User: Which surface of the target does this antibody Fv cover? The target is a bacterial Pleckstrin homology domain-containing protein from Humibacillus sp. DSM 29435.

Target: MDRVGDVLTDDEDLVAIVATFQRLIAVTSRRLLLLEKSGDYSVIRNNQISSIEVSDGRGQEKFLKIYFGGGLSRTISVPGKRQATAIVSAAAR

Starting design: VH: QVQLVQSGSELKKPGASVKVSCKASGYTFTDHAIHWVRQAPGQGLEWMGWIQTLFGYPTYADDFKGRFVFSLDTSVSTAYLQISSLKAEDTAVYYCARPESRDRPLQYWGQGTLVTVSS VL: DIVMTQSPLSLPVTPGEPASISCKSSQSLLQSVDNKNYLAWYLQKPGQSPQLLIYWASNRESGVPDRFSGSGSGTDFTLKISRVEAEDVGVYYCKQDKDDQAFGQGTKLEIK

The two are predicted to dock like this:
């Protein structure tokens, strides 16, 4: 929980947190944060996202393919529909 | 070899709090989620949610958002269930459980902890 | 929310006879990506924790006797016990793992 608070700026609101099996994904008013086991994190700024494609994986797993400007994309996995919906909903603005 | 050992039974009054422990052994604790399941006396099993053990982040089933808190102490490979503002209807056996692997169902179960809430 | 409905809720059986328990889900439990039904069966013997019997609708967990078998797909599932033994007494639960988790109400198997 508080690992997310450590990386937020003062003017940034936490919108959603979802847990995966190997990382924590936070959606804020400004960005998506992908926190790794190592303590490293990746950032995707909300205003860089053009669309998100949701597809099924095995079991409950969902894949989110996040498209950026310039034809670039990144795929993340989440453990289920609840987590996928939370990310898509939070990132819609 | 995988083993989940829970704390002993609790007798509490309404309005009190309780903290049930679930100590894991026989595997790397942070590799697998811990789930919590409730069983009221004479009733069926109710899935309460799970906690991701790498970051200690909980997910609660809708009926268990509020007075129920999942937490961890990874230094002793232990998951906790805390229930605040106890009510008579919280009287139940509480189980911790772990899946065999990510896509498999709950295979390893603690022995259960009876929490009795009585005035 | 996926609702799981078991029938019967009580099942008295003469030892040596077969038993059959039905479990129905309000939505399909089939994941087309891996072609598996995310349905499990558990037995809770008196005074014990639940034990896993069947995963993915039809796969027996290691150590479970072969008199237990699971079948079904989509929304309709069945657990069969070919010859009930005294040690099979307890409450049987189906559980879905397709969207969060949810148990059926349980079926109490008793020796009559």

Reply: It covers a largely hydrophobic strand patch around Ile17, Ala19 and Leu24, a polar stretch from Asp56 to Glu61, and helical Arg82. Every structure and binding effect here is computed, not measured. Numbering runs sequentially along each chain; binder residues carry VH or VL, and unlabelled ones are the target's.

User: VH Tyr57 in CDR-H2 touches Met1, Ile17, Ala19 and Leu24, hydrogen-bonding to Ile17's backbone. VH Arg102 in CDR-H3 touches Phe21 and pairs with Glu61. Does VH Y57F/R102W gain or lose predicted affinity?

Reply: It gains predicted affinity and becomes the running best. VH Phe57 touches Met1, Ile17, Val18 and Ala19, while VH Trp102 lies against Phe21, Arg58 and Glu61. Added nonpolar packing may outweigh the lost polar bonds, though neither swap is isolated.

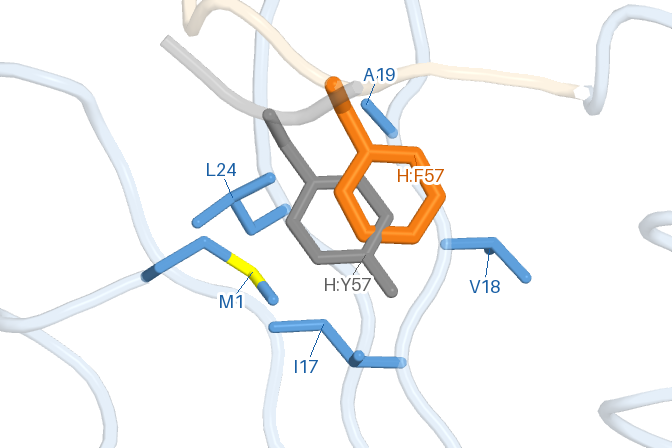
VH Y57F beside Ile17 and Ala19, with the old side chain gray, the new orange and target residues blue. Dashes in these pictures mark polar contacts in a single prediction; some don't hold up in repeat predictions, and the text doesn't count them.

User: Consider VH W102D/VL Y38D. That tryptophan goes, along with VL Tyr38, which hydrogen-bonds to Gly59's backbone from CDR-L1. Does modelled binding rise, fall or hold?

Reply: It falls sharply in the prediction, with no reliable pose. Both aromatic surfaces disappear, and Glu61 may repel VH Asp102.

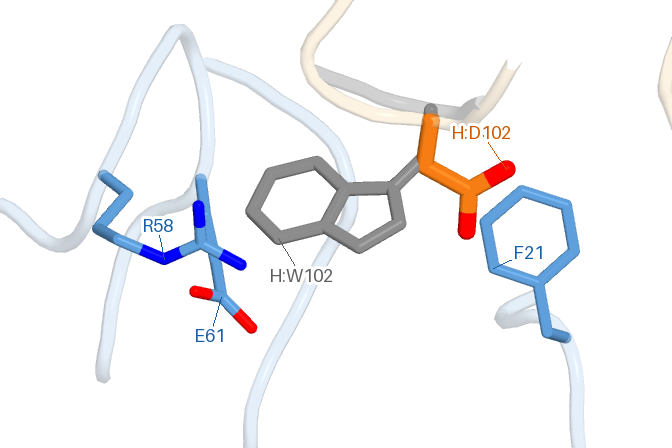
VH W102D near Phe21, Arg58 and Glu61, overlaid on the earlier pose.

User: VH Gln52 touches Ala19 and hydrogen-bonds to Thr20's backbone; VH Phe57 covers the neighboring strand surface. How would VH Q52A/F57Y change the interaction?

Reply: It would weaken it greatly, by prediction, leaving the placement uncertain. The starting design accommodates that tyrosine, so suspicion falls on losing the glutamine's hydrogen bond.

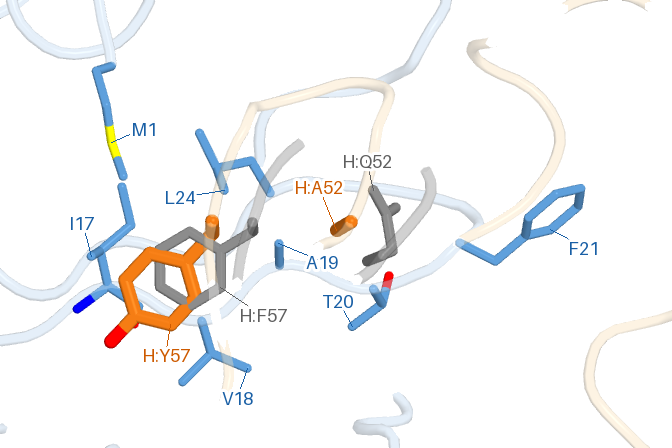
VH Q52A/F57Y near Ile17, Ala19 and Thr20.

User: VH Asp103 forms a salt bridge with Arg58, and VL Gln101 in CDR-L3 grazes Gln60. What affinity change is expected for VH D103G/VL Q101M?

Reply: A predicted decrease. Neither new residue keeps steady contact. VH Trp102 trades Arg58 for Pro79, and VH Phe55 leaves Lys37. The missing salt bridge is the likeliest cause.

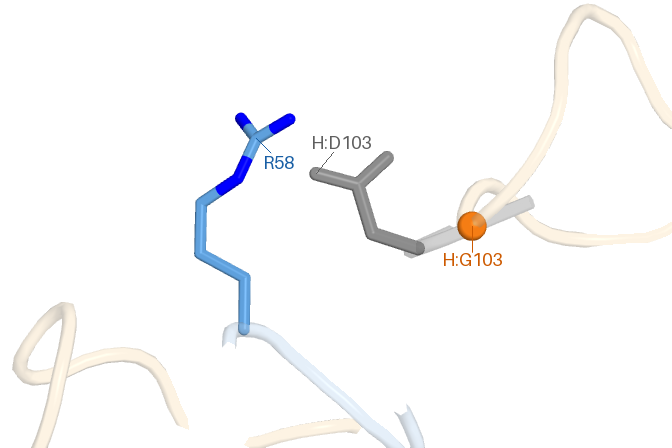
VH D103G beside Arg58.

User: Real talk, is VH Q52R/F57M bad news for binding? It replaces the glutamine at Thr20 and the ring over Ala19.

Reply: Yes, predicted binding suffers badly, and no convincing complex forms. Arginine may be too long to keep the backbone bond; methionine's share is unclear.

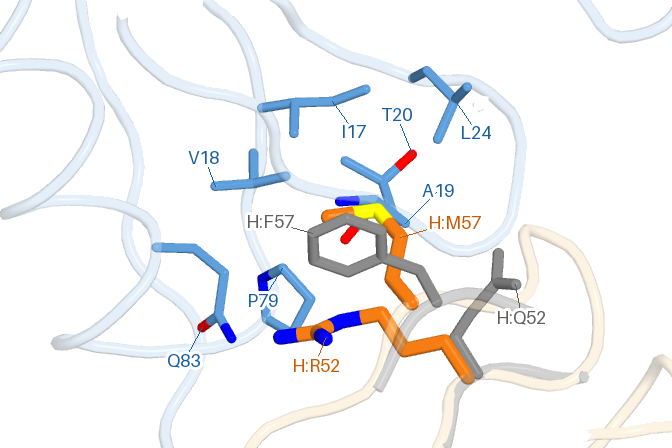
VH Q52R/F57M near Ala19, Thr20 and Leu24, overlaid on the earlier pose.

User: VH Asp103 pairs with Arg58, and VL Asp97's backbone hydrogen-bonds to Gln60. Explain whether VH D103S/VL D97S gains or loses affinity against the running best.

Reply: It loses a great deal of predicted affinity and has no dependable pose. Serine can still offer a backbone bond, so leaving Arg58 without this partner seems more costly.

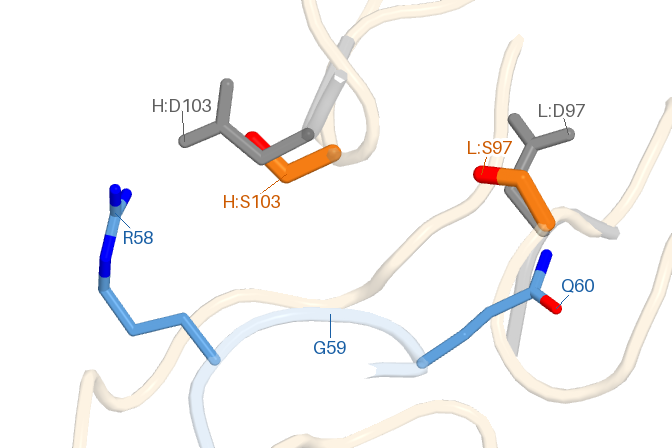
VH D103S/VL D97S near Arg58 and Gln60, overlaid on the earlier pose.

User: Consider VH Q52Y/F57Y, again at the residues facing Thr20 and Ala19. Does it raise, lower or preserve binding?

Reply: It lowers computed binding steeply, with the docking unresolved. This differs from VH Q52A/F57Y only at VH 52, so a large ring apparently replaces the amide no better than alanine does.

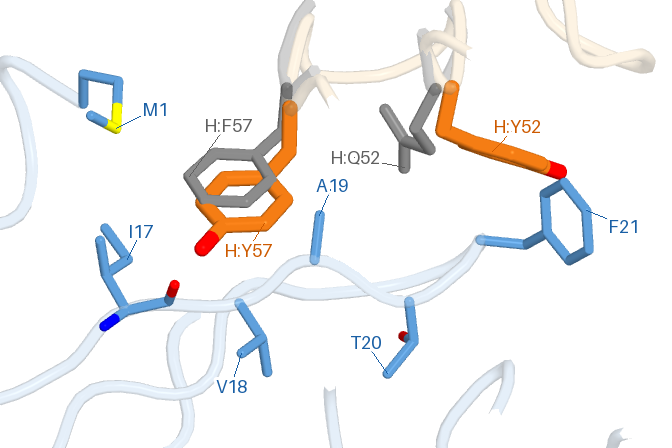
VH Q52Y/F57Y near Ala19, Thr20 and Phe21, overlaid on the earlier pose.

User: VL Val33 rests on Asp56 and Gly57. VL Asp100 pairs with Arg82 and bonds to Gln60 through its backbone. How would VL V33H/D100Y change things?

Reply: It would weaken modelled binding severely, leaving no trustworthy pose. Either ring could crowd this polar stretch.

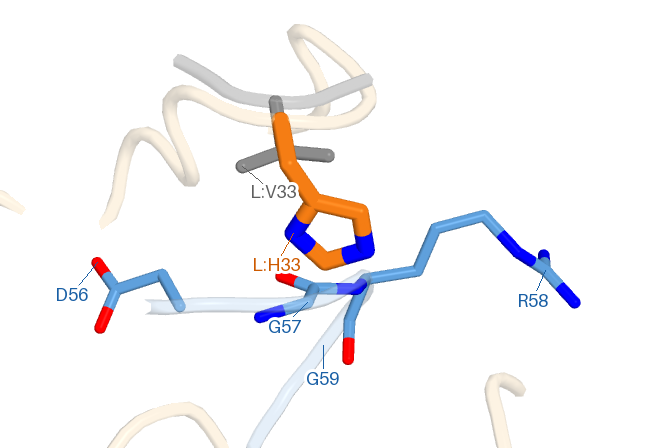
VL V33H near Asp56 and Gly57, overlaid on the earlier pose.

User: VH Phe55 touches Gln22, Arg23, Leu24 and Lys37, while VH Phe57 covers Met1, Ile17, Val18 and Ala19. What is expected for VH F55T/F57N?

Reply: A large decrease in predicted affinity, without a settled pose. Small polar side chains probably cover the hydrophobic patch poorly.

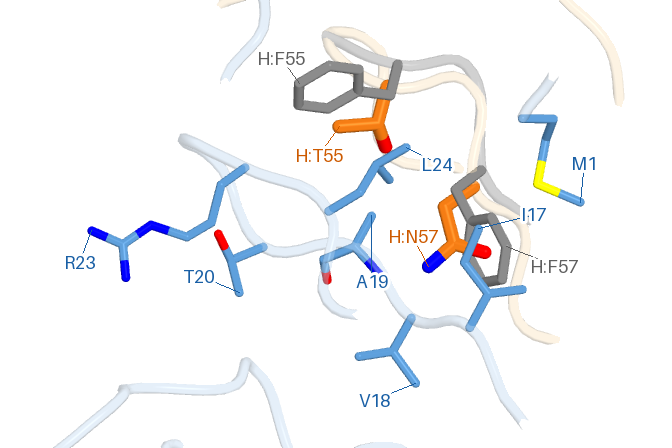
VH F55T/F57N near Ile17, Ala19 and Leu24, overlaid on the earlier pose.

User: VH Leu54 touches Gln22 and Lys37, and VL Tyr38 bonds to Gly59. Is VH L54M/VL Y38W bad news?

Reply: Yes, computed binding drops heavily and the placement is unreliable. Tryptophan is bulkier and lacks tyrosine's hydroxyl, which may spoil the fit at Gly59, but methionine could contribute too.

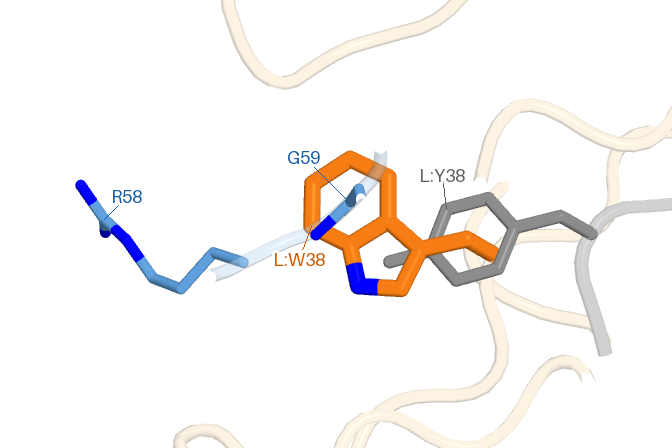
VL Y38W near Arg58 and Gly59.

User: VH Phe57 sits on the strand patch, and VL Val33 on Asp56 and Gly57. Does VH F57I/VL V33K gain or lose affinity?

Reply: It loses much of its predicted affinity, with no credible pose. Isoleucine stays hydrophobic, whereas lysine brings length and charge near Arg58, making it the likelier problem.

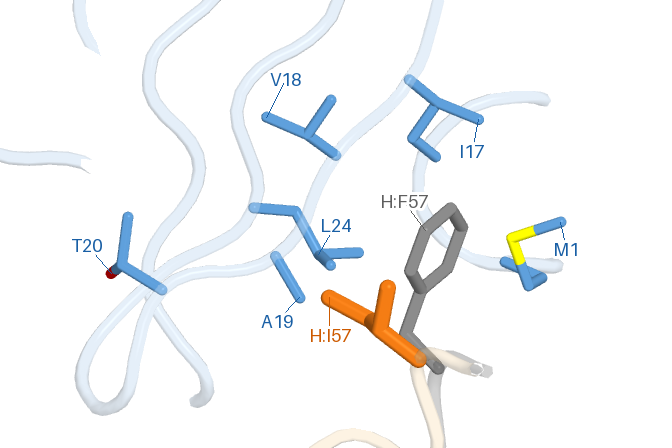
VH F57I near Ile17, Ala19 and Leu24, overlaid on the earlier pose.

User: Consider VH F57I/VL D97S, changing that same ring and the aspartate whose backbone meets Gln60. Does binding rise, fall or hold?

Reply: It rises in the prediction, making this mutant the running best. VH Ile57 touches Ile17, Val18, Ala19 and Leu24, and VL Ser97 keeps the backbone bond. A branched aliphatic side chain plausibly suits this aliphatic patch. Neither swap earns sole credit, but their earlier losses now point toward their partners, VL V33K and VH D103S.

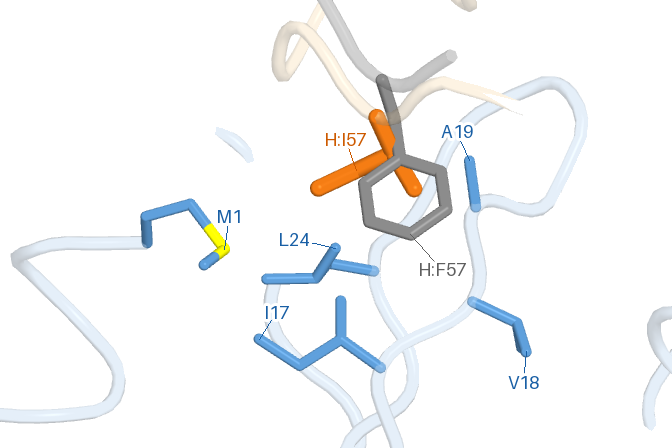
VH F57I beside Ile17, Val18, Ala19 and Leu24.

User: VH Thr59 hydrogen-bonds to Gln83, and VH Asp103 pairs with Arg58. How would VH T59A/D103N change the interaction?

Reply: It would weaken predicted binding greatly, with no clear docking. Alanine removes a hydroxyl and asparagine a charge. Every mutant neutralizing VH 103 has lost ground, suggesting that its charge matters.

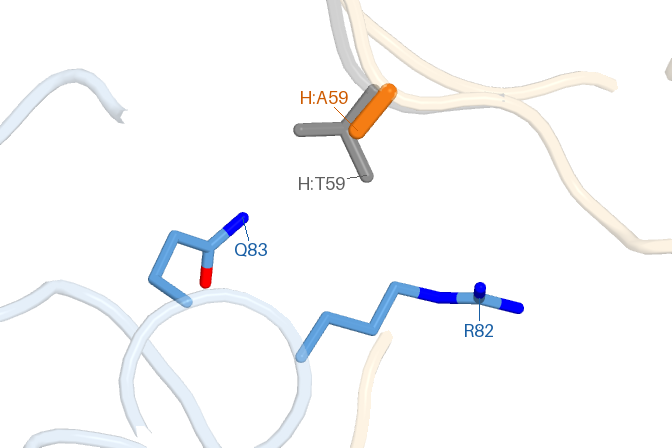
VH T59A near Arg82 and Gln83, overlaid on the earlier pose.

User: VH Thr59 meets Gln83, while VL Asp100 meets Gln60 and Arg82. What is expected for VH T59I/VL D100N?

Reply: A steep decrease in modelled affinity, and an uncertain pose. Isoleucine cannot make the threonine's side-chain bond, a possible cause; asparagine's effect cannot be separated.

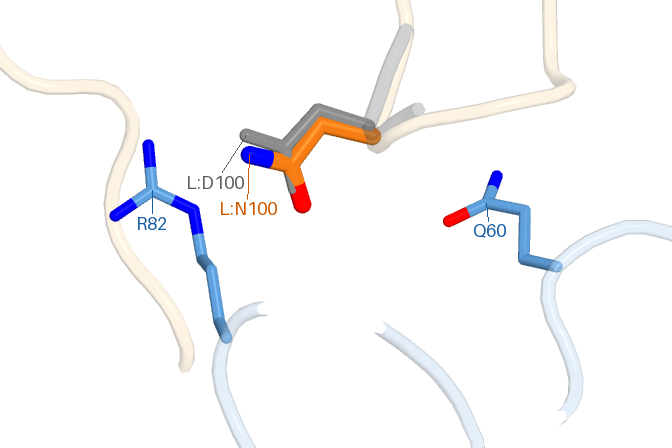
VL D100N near Gln60 and Arg82, overlaid on the earlier pose.

User: VL Asp34 lies against Arg58, and VL Ser97's backbone bonds to Gln60. Is VL D34N/S97L bad news?

Reply: Yes, predicted binding suffers greatly, and no firm pose emerges. Less negative charge near Arg58 or crowding by leucine could explain it.

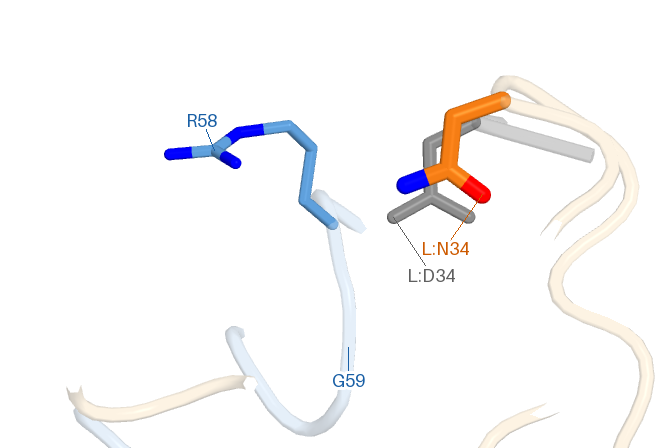
VL D34N near Arg58 and Gly59, overlaid on the earlier pose.

User: VH Phe55 now touches Arg23 and Leu24, and VL Asp100 still meets Gln60 and Arg82. Does VH F55W/VL D100G gain or lose affinity?

Reply: It gains predicted affinity and becomes the running best. VH Trp55 spans Ala19, Arg23, Leu24, Leu35, Glu36 and Lys37, and hydrogen-bonds to Thr20's backbone. VH Gln52 and VH Leu54 pick up Phe21 as VH Trp102 releases it. VL Gly100 keeps the Gln60 backbone bond but drops the salt bridge, which is evidently dispensable here. The broader ring plausibly drives the gain, though the swaps come together.

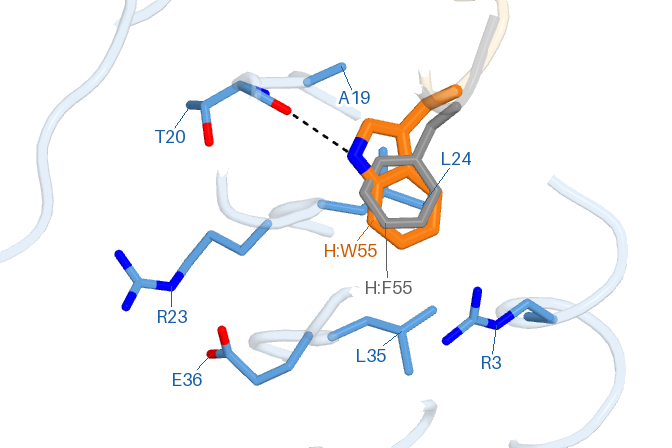
VH F55W beside Ala19, Thr20, Arg23, Leu24 and Leu35.

User: Which design is best overall?

Reply: That mutant, which carries VH F55W/Y57I/R102W and VL D97S/D100G relative to the start. Its predicted binding is far better, with a confidently modelled interface.

Final design: VH: QVQLVQSGSELKKPGASVKVSCKASGYTFTDHAIHWVRQAPGQGLEWMGWIQTLWGIPTYADDFKGRFVFSLDTSVSTAYLQISSLKAEDTAVYYCARPESWDRPLQYWGQGTLVTVSS VL: DIVMTQSPLSLPVTPGEPASISCKSSQSLLQSVDNKNYLAWYLQKPGQSPQLLIYWASNRESGVPDRFSGSGSGTDFTLKISRVEAEDVGVYYCKQSKDGQAFGQGTKLEIK

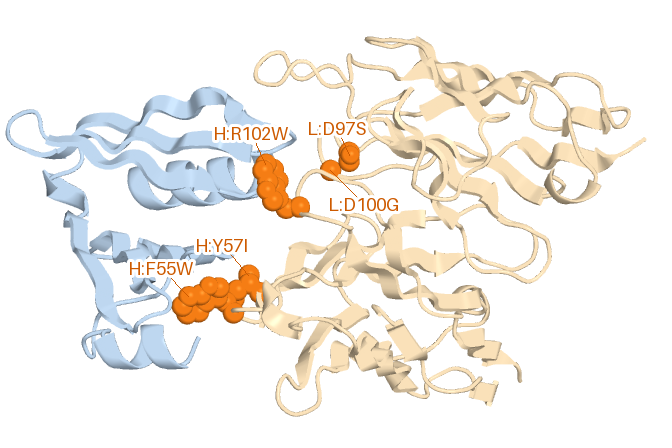
The final complex, with the target pale blue, the binder pale orange and side chains differing from the start as orange spheres.

User: What does this target want from a binder?

Reply: The predictions favor hydrophobic cover on the strands, with tryptophan at VH 55 and isoleucine at VH 57, plus VH Gln52 bonding to Thr20's backbone. Around Arg58 they favor tryptophan at VH 102 and aspartates at VH 103 and VL 34. They also favor keeping VL Val33 against Gly57, VL Tyr38 bonded to Gly59 and VH Thr59 bonded to Gln83. Gln60 is held through the binder's backbone, so small residues serve at VL 97 and VL 100.

They disfavor small polar residues on the hydrophobic patch, replacing VH Gln52, neutralizing Arg58's partners and adding bulk to the VL loops. All swaps come in pairs, so these single-position preferences remain inferences.